# Mutating a nanobody against a putative gamma-glutamylcyclotransferase

Target, a putative gamma-glutamylcyclotransferase from unclassified Rhodospirillales: MDLFVYGTLMDEDVLRRVIGRPVPSAQIGVAFVDGYRRVYVKDTYFPILVAAEGGQVEGRLITGLGAEAVERLTRFEGRQFQLKRLPVRLARGRTAEVECFMPVMGITATDKEWHPDQWRRRHKRAFLSRLYI

Starting nanobody (VHH): QVQLVESGGGSVQPGESLRLSCQASGRSVDLFSMAWYRQAPGKQRELVARISRFGIKSYGDSAWGRFTISRDNTRNTVYLQMTSLNVEDTAVYYCNGEGFSIDAPGSFEEYWGRGTQVTVSS

Backbone model:
Amino acid sequence: MDLFVYGTLMDEDVLRRVIGRPVPSAQIGVAFVDGYRRVYVKDTYFPILVAAEGGQVEGRLITGLGAEAVERLTRFEGRQFQLKRLPVRLARGRTAEVECFMPVMGITATDKEWHPDQWRRRHKRAFLSRLYI
Amino acid sequence: QVQLVESGGGSVQPGESLRLSCQASGRSVDLFSMAWYRQAPGKQRELVARISRFGIKSYGDSAWGRFTISRDNTRNTVYLQMTSLNVEDTAVYYCNGEGFSIDAPGSFEEYWGRGTQVTVSS
């Protein structure tokens, strides 16, 4: 399975911890989704994608995920997210339809843009110290 | 042994408020995705609200805008604050917790309370 990630799973330490082993760098690439913004979920430090005309979000494409990795990622994302296919832009102008964990209904987004570097500086350490899935 | 015990149910009139509590023992509530479900007579059980291990809250259509889920880790308790209650909110409300350890793949845990009755009638 090929998976687009746009939030905390962009961090290699988080990804390794969730999957249970390092993902080879050759299986991780830069990718973009158009038509979205990445914002905070209300009262949390976590992001979701919301529709936004003209918007663009940089994420990562993780390729070649096996069944065990997919099961662990699904348990990490929980019942509030489900896999949906999403068009993404890759290197050299290529596009692909890939899987992405998208929020189910009933989650409140904010209008505050979420940035991976800010999350890494402010919240990653505390998150990793309490990460259970 | 994990136990979930609901309290705070009762009879109220339409438009009133109630706060349900779910106290856990045996495990910390911050290790679980915690939820409130409800079941009215003759209907299927439905999700009311969920709070993930990461604090992400979600609500079913019937609860949206009226109910708030919250978690107090120091009291090991999950709450459902219900406002603007109507007759259609009459049901048994169940606390649910589910979780899974990344250090032990395949170890899924799910727990249910016995439920607490909420009755809304004039």

Numbering runs sequentially along each chain rather than by an antibody scheme. All structures and binding effects here are computed predictions, not measurements.

The target site includes helical R72, R75, F76 and F127, strand residue F46, and loops bearing V41, R79, Q80, M105 to T108 and L131 to I133. The starting binder's CDR2 covers target F46, Q80 and I107, its CDR3 meets R75 and R79, and its CDR1 reaches R130 and Y132. Each variant is compared with the parent, the best design so far. All mutations are in the binder.

## D30->Q/S101->I/S107->T

In CDR1, D30 forms a salt bridge with target R130, while S101 and S107 in CDR3 have no stable partner. The variant is predicted to weaken binding greatly and is dropped.

None of the new side chains holds the target. The pose shifts, costing hydrogen bonds to target Q80 and Y132 and packing on I133. Losing the salt bridge may contribute, but the mutations cannot be separated.

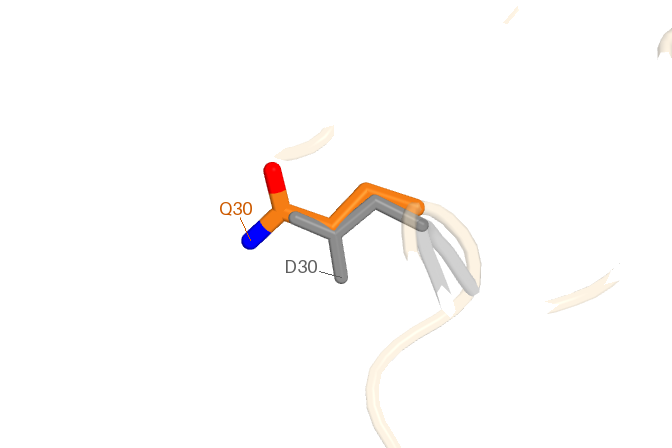
D30->Q with the old binder laid onto the new pose, the old side chain gray and the new orange; target residues, blue in other close-ups, are too distant to draw. Only one of the repeated predictions is pictured each time, with dashes for its possible hydrogen bonds; the description keeps to bonds found in a majority of the models.

## F100->Y/G106->D

Both sit in CDR3, where F100 packs against target R75 and I133 and binder G106 grazes R75. The pair ranks about level with the parent, which stays.

Y100 hydrogen-bonds to the backbone of target R75 but leaves I133, and D106 finds no partner. Binder L31 and R53 lose hold of target Y132, so gains and losses may cancel.

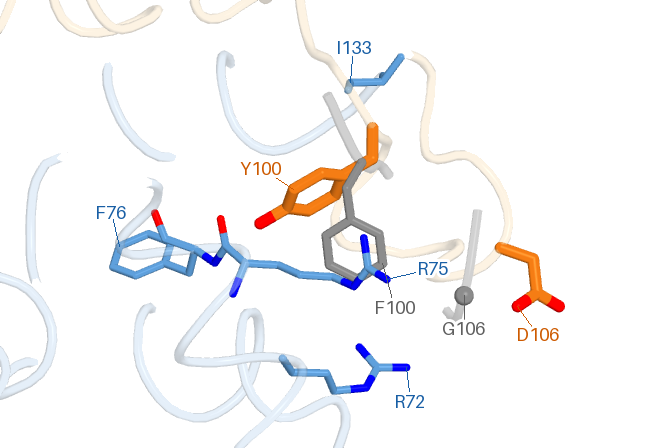
F100->Y/G106->D with target R72, R75, F76 and I133.

## D30->E/S52->L/Y59->H

D30 pairs with target R130. In CDR2, S52 brushes target Q80, and Y59 hydrogen-bonds to target G106, backbone to backbone. By the model, this variant is far less likely to bind, and it is discarded.

Its placement is unreliable, so contacts cannot explain the result. Leucine might crowd target Q80, but any of the mutations could be responsible.

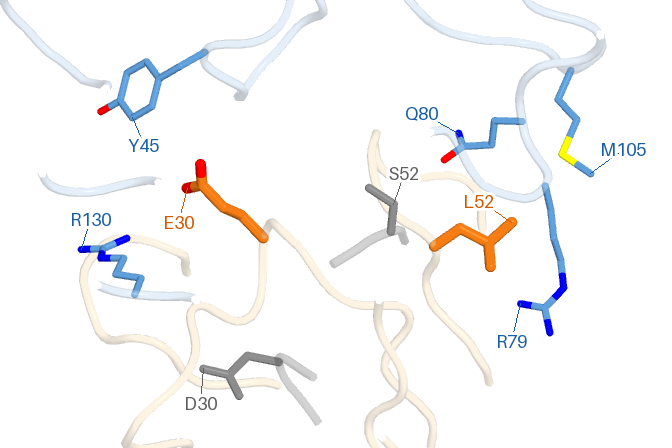
S52->L and D30->E with target Y45, R79, Q80, M105 and R130.

## D30->H/S58->T/G106->A

Besides the D30 salt bridge and binder G106 near target R75, this variant alters S58 in CDR2, which hydrogen-bonds to target Q80 and rests on Q80 and I107. It ranks worse, so the parent stays.

T58 keeps the serine's contacts, while H30 only skims target R130 and A106 skims R72. New contacts appear at target Q80 and R72, but hydrogen bonds to the backbones of Y132 and G106 vanish. Each D30 replacement accompanies a predicted loss, suggesting that aspartate suits this parent, though none is tested alone.

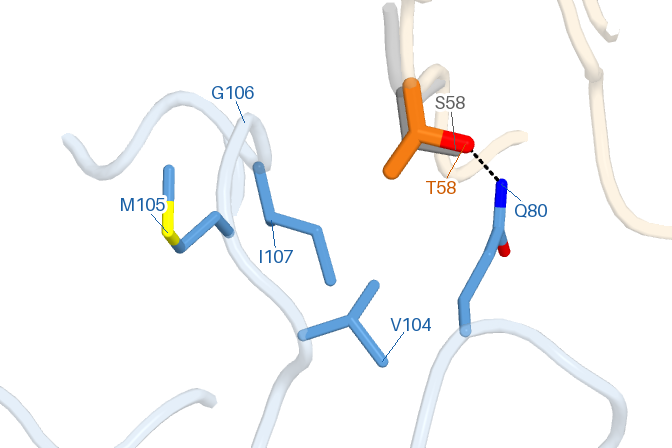
S58->T with target Q80, V104, M105, G106 and I107.

## K57->S

K57 in CDR2 makes only glancing contact with target Q80, G106 and I107. Serine is predicted to be severely damaging and is not kept.

The model cannot place this variant with confidence, and the lysine's faint contacts do not explain so large an effect.

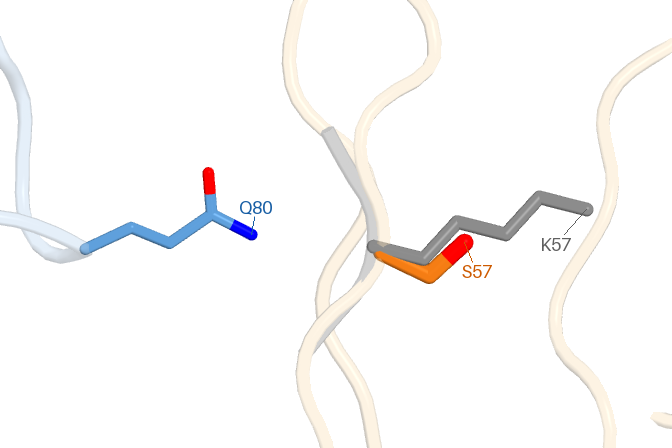
K57->S laid onto the parent's pose, with target Q80.

## E98->V/I102->L

In CDR3, E98 lies against target R79 and forms a salt bridge with it, and I102 packs on target Y132. The pair is expected to hurt badly, leaving the parent in place.

No dependable pose emerges. Valine's branching might fit poorly at position 98, but the effect of L102 cannot be separated from it.

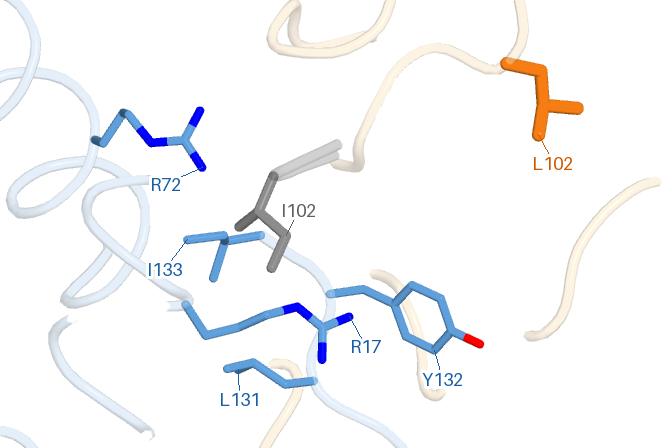
I102->L laid onto the parent's pose, with target R17, R72, L131, Y132 and I133.

## F100->Y/F108->W

F100 rests on target R75 and I133, while F108, also in CDR3, has no lasting contact. The variant is predicted to strengthen binding and becomes the parent.

Y100 keeps both partners and adds target Y132, and W108 reaches target R75. A broad indole suits packing against arginine. Since F100->Y was neutral alongside G106->D, tryptophan may supply the gain, though neither mutation is isolated.

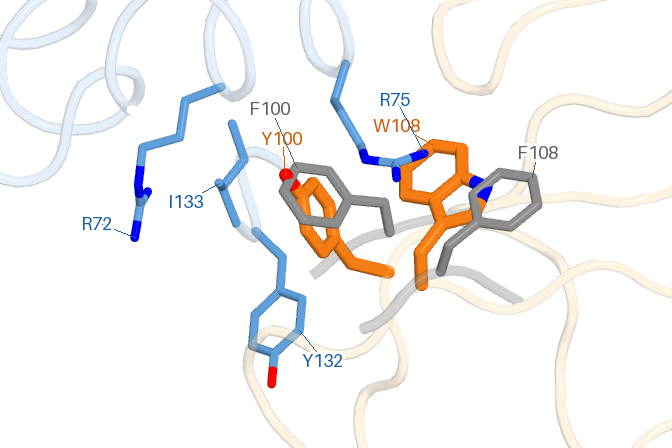
F100->Y/F108->W with target R72, R75, Y132 and I133.

## K57->P

K57 still lies lightly against target Q80, G106 and I107. Proline is predicted to weaken binding and is set aside.

P57 touches little itself. Packing on target M105 and L131 appears elsewhere, but binder R50 loses target Q80 and binder I56 loses V41. Proline's constrained backbone may disturb this stretch of CDR2.

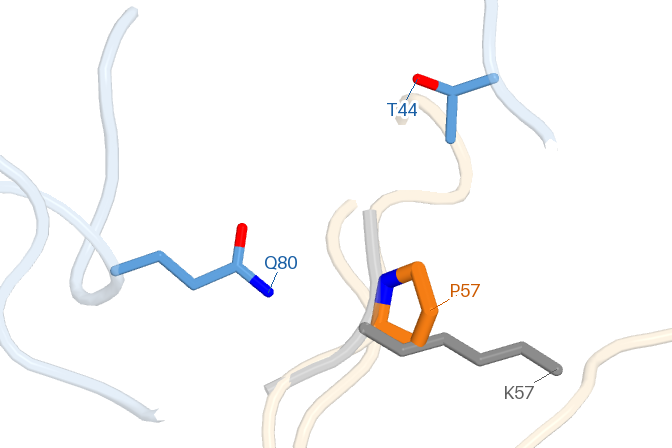
K57->P with target T44 and Q80.

## L31->E/R50->D/P105->W

In this parent, L31 in CDR1 packs on target R130, and P105 in CDR3 grazes Y132. R50 in CDR2 contacts target R79 and Q80, putting its positive charge close to that of R79. The variant ranks better, and all three mutations carry forward.

D50 forms a salt bridge with target R79 and a hydrogen bond with Q80, and binder S33 and Y37 gain hydrogen bonds to R79. W105 lies on target R72, while E31 has no steady partner. Relief of charge repulsion is a plausible cause, although the mutations arrive together.

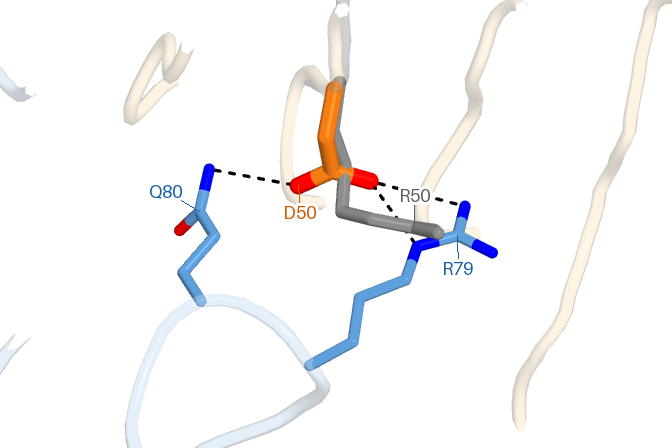
R50->D with target R79 and Q80.

## A35->V

A35, at the end of CDR1, just reaches target R79. By the model, valine makes the design much less likely to bind, so alanine stays.

V35 packs on target R79, but binder D50 loses its salt bridge there and its hydrogen bond to Q80. The extra bulk probably displaces the arginine from a snug position.

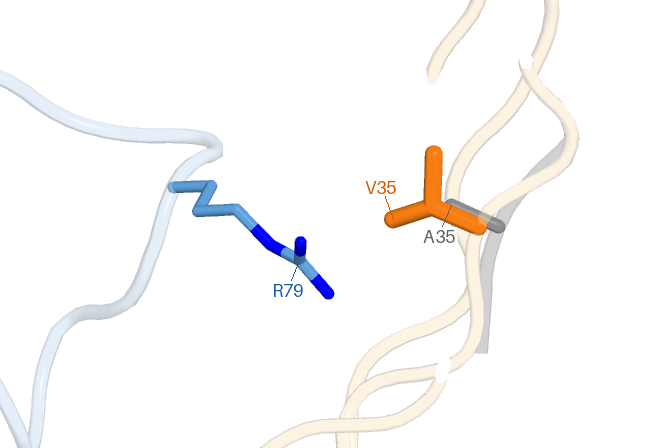
A35->V with target R79.

## K57->Y/E98->Y

K57 skims target Q80, G106 and I107, and E98 pairs with target R79. The tyrosines are predicted to be tolerated without clear gain, and the parent is unchanged.

Y57 touches as lightly as lysine did. Y98 trades the salt bridge for a hydrogen bond to target R75, while binder Y100 shifts its packing from R75 to Y132. The E98 salt bridge thus seems dispensable here, perhaps because binder D50 also pairs with R79.

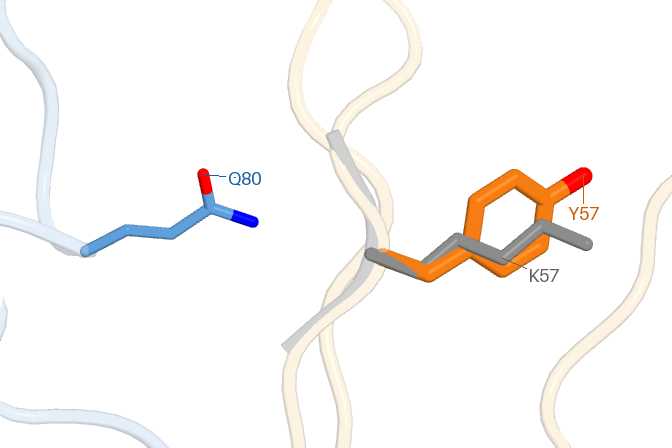
K57->Y with target Q80.

## S52->Y/Y100->H

S52 lies at the edge of target Q80. In this parent, Y100 hydrogen-bonds to target R75 and packs on R75 and I133. The variant ranks far worse and is dropped.

The pose is too uncertain to interpret. Both bulky replacements of S52 accompany large predicted losses, hinting at limited room, but H100 could also be responsible.

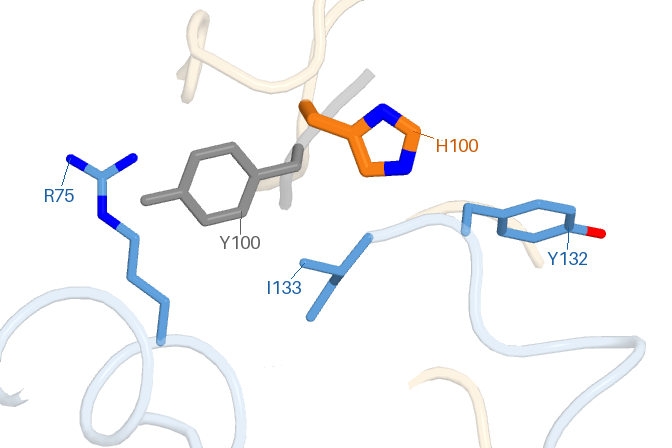
Y100->H with target R75, Y132 and I133.

## I102->E

I102 rests against target Y132. Glutamate is predicted to be advantageous and enters the parent.

E102 has no stable partner. Elsewhere, binder D50 gains target M105 and framework W64 gains target T108, while binder Y37 loses its bond to R79. The contacts offer no clear explanation, though negative charge may suit this arginine-rich surface.

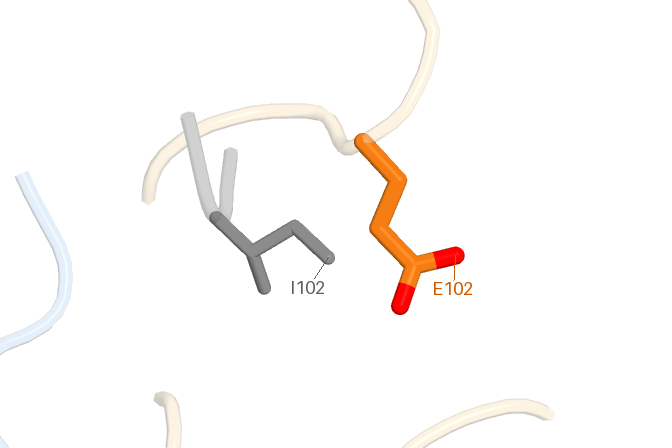
I102->E with the old binder laid onto the new pose and no target residue near enough to draw.

## D50->A/W105->P

D50 forms a salt bridge with target R79, hydrogen-bonds to Q80 and touches M105. Binder W105 no longer has a steady contact in this parent. The pair is expected to help, and both mutations are kept.

A50 packs on target R79 and M105 and makes a backbone hydrogen bond with Q80, while the restored P105 stays free. Binder S33 and Y37 gain hydrogen bonds to R79, and A35 packs against it. A small side chain may let R79 settle in, suggesting that losing binder R50 mattered more than gaining an acid, though the proline may contribute too.

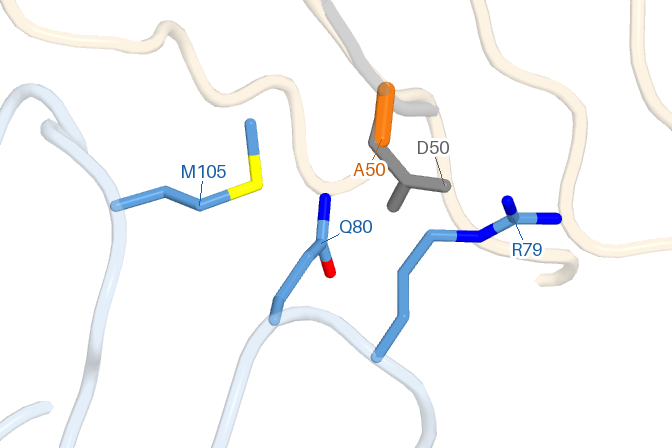
D50->A with target R79, Q80 and M105.

## E98->D

E98 still packs against target R79 and pairs with its charge. Aspartate is predicted to leave binding about the same and is not adopted.

The shorter D98 only brushes target R75 and R79, and binder G106 loses its backbone hydrogen bond with R75. The small cost again suggests that this salt bridge is optional.

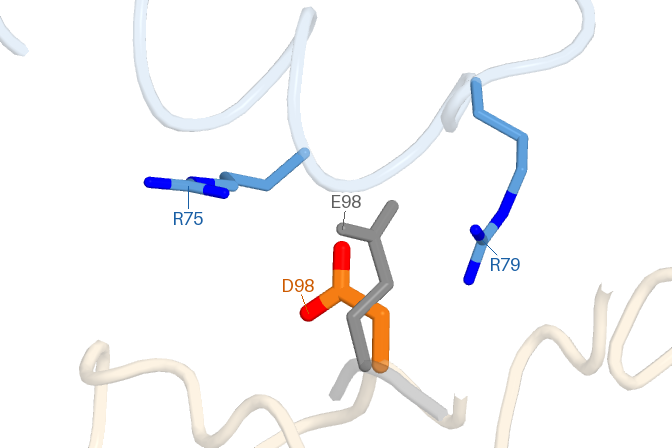
E98->D with target R75 and R79.

## The resulting design

The overall best carries L31->E/R50->A/F100->Y/I102->E/F108->W. It ranks far better than the start, with a confidently predicted interface.

Final sequence: QVQLVESGGGSVQPGESLRLSCQASGRSVDEFSMAWYRQAPGKQRELVAAISRFGIKSYGDSAWGRFTISRDNTRNTVYLQMTSLNVEDTAVYYCNGEGYSEDAPGSWEEYWGRGTQVTVSS

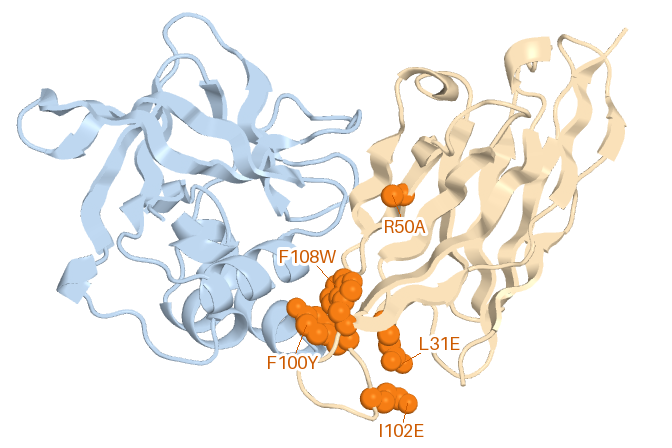
The final complex, with the target pale blue, the binder pale orange and side chains that differ from the start as orange spheres.

## What the target wants

The predictions favor a close-fitting pocket for target R79: small alanines at binder positions 35 and 50, surrounded by polar S33, Y37, N96 and E98. The acid at 98 appears replaceable.

In CDR2, the favored design keeps hydrophobic F54 against target F46, F76, F127 and L131, and I56 against V41, F46 and I107. Binder S58 hydrogen-bonds to target Q80, and R53 and Y59 to the backbones of target Y132 and G106. Framework L47 and W64 cover the target's M105 to T108 loop. Most of these binder positions were never varied, so their roles rest on modelled contacts alone.

In CDR3, the predictions favor aromatic Y100 and W108 against target R75, and glutamate over isoleucine at 102. They disfavor valine at 35 and serine or proline at 57. Less certainly, because other mutations came along, they also argue against arginine at 50, bulk at 52 and replacing D30.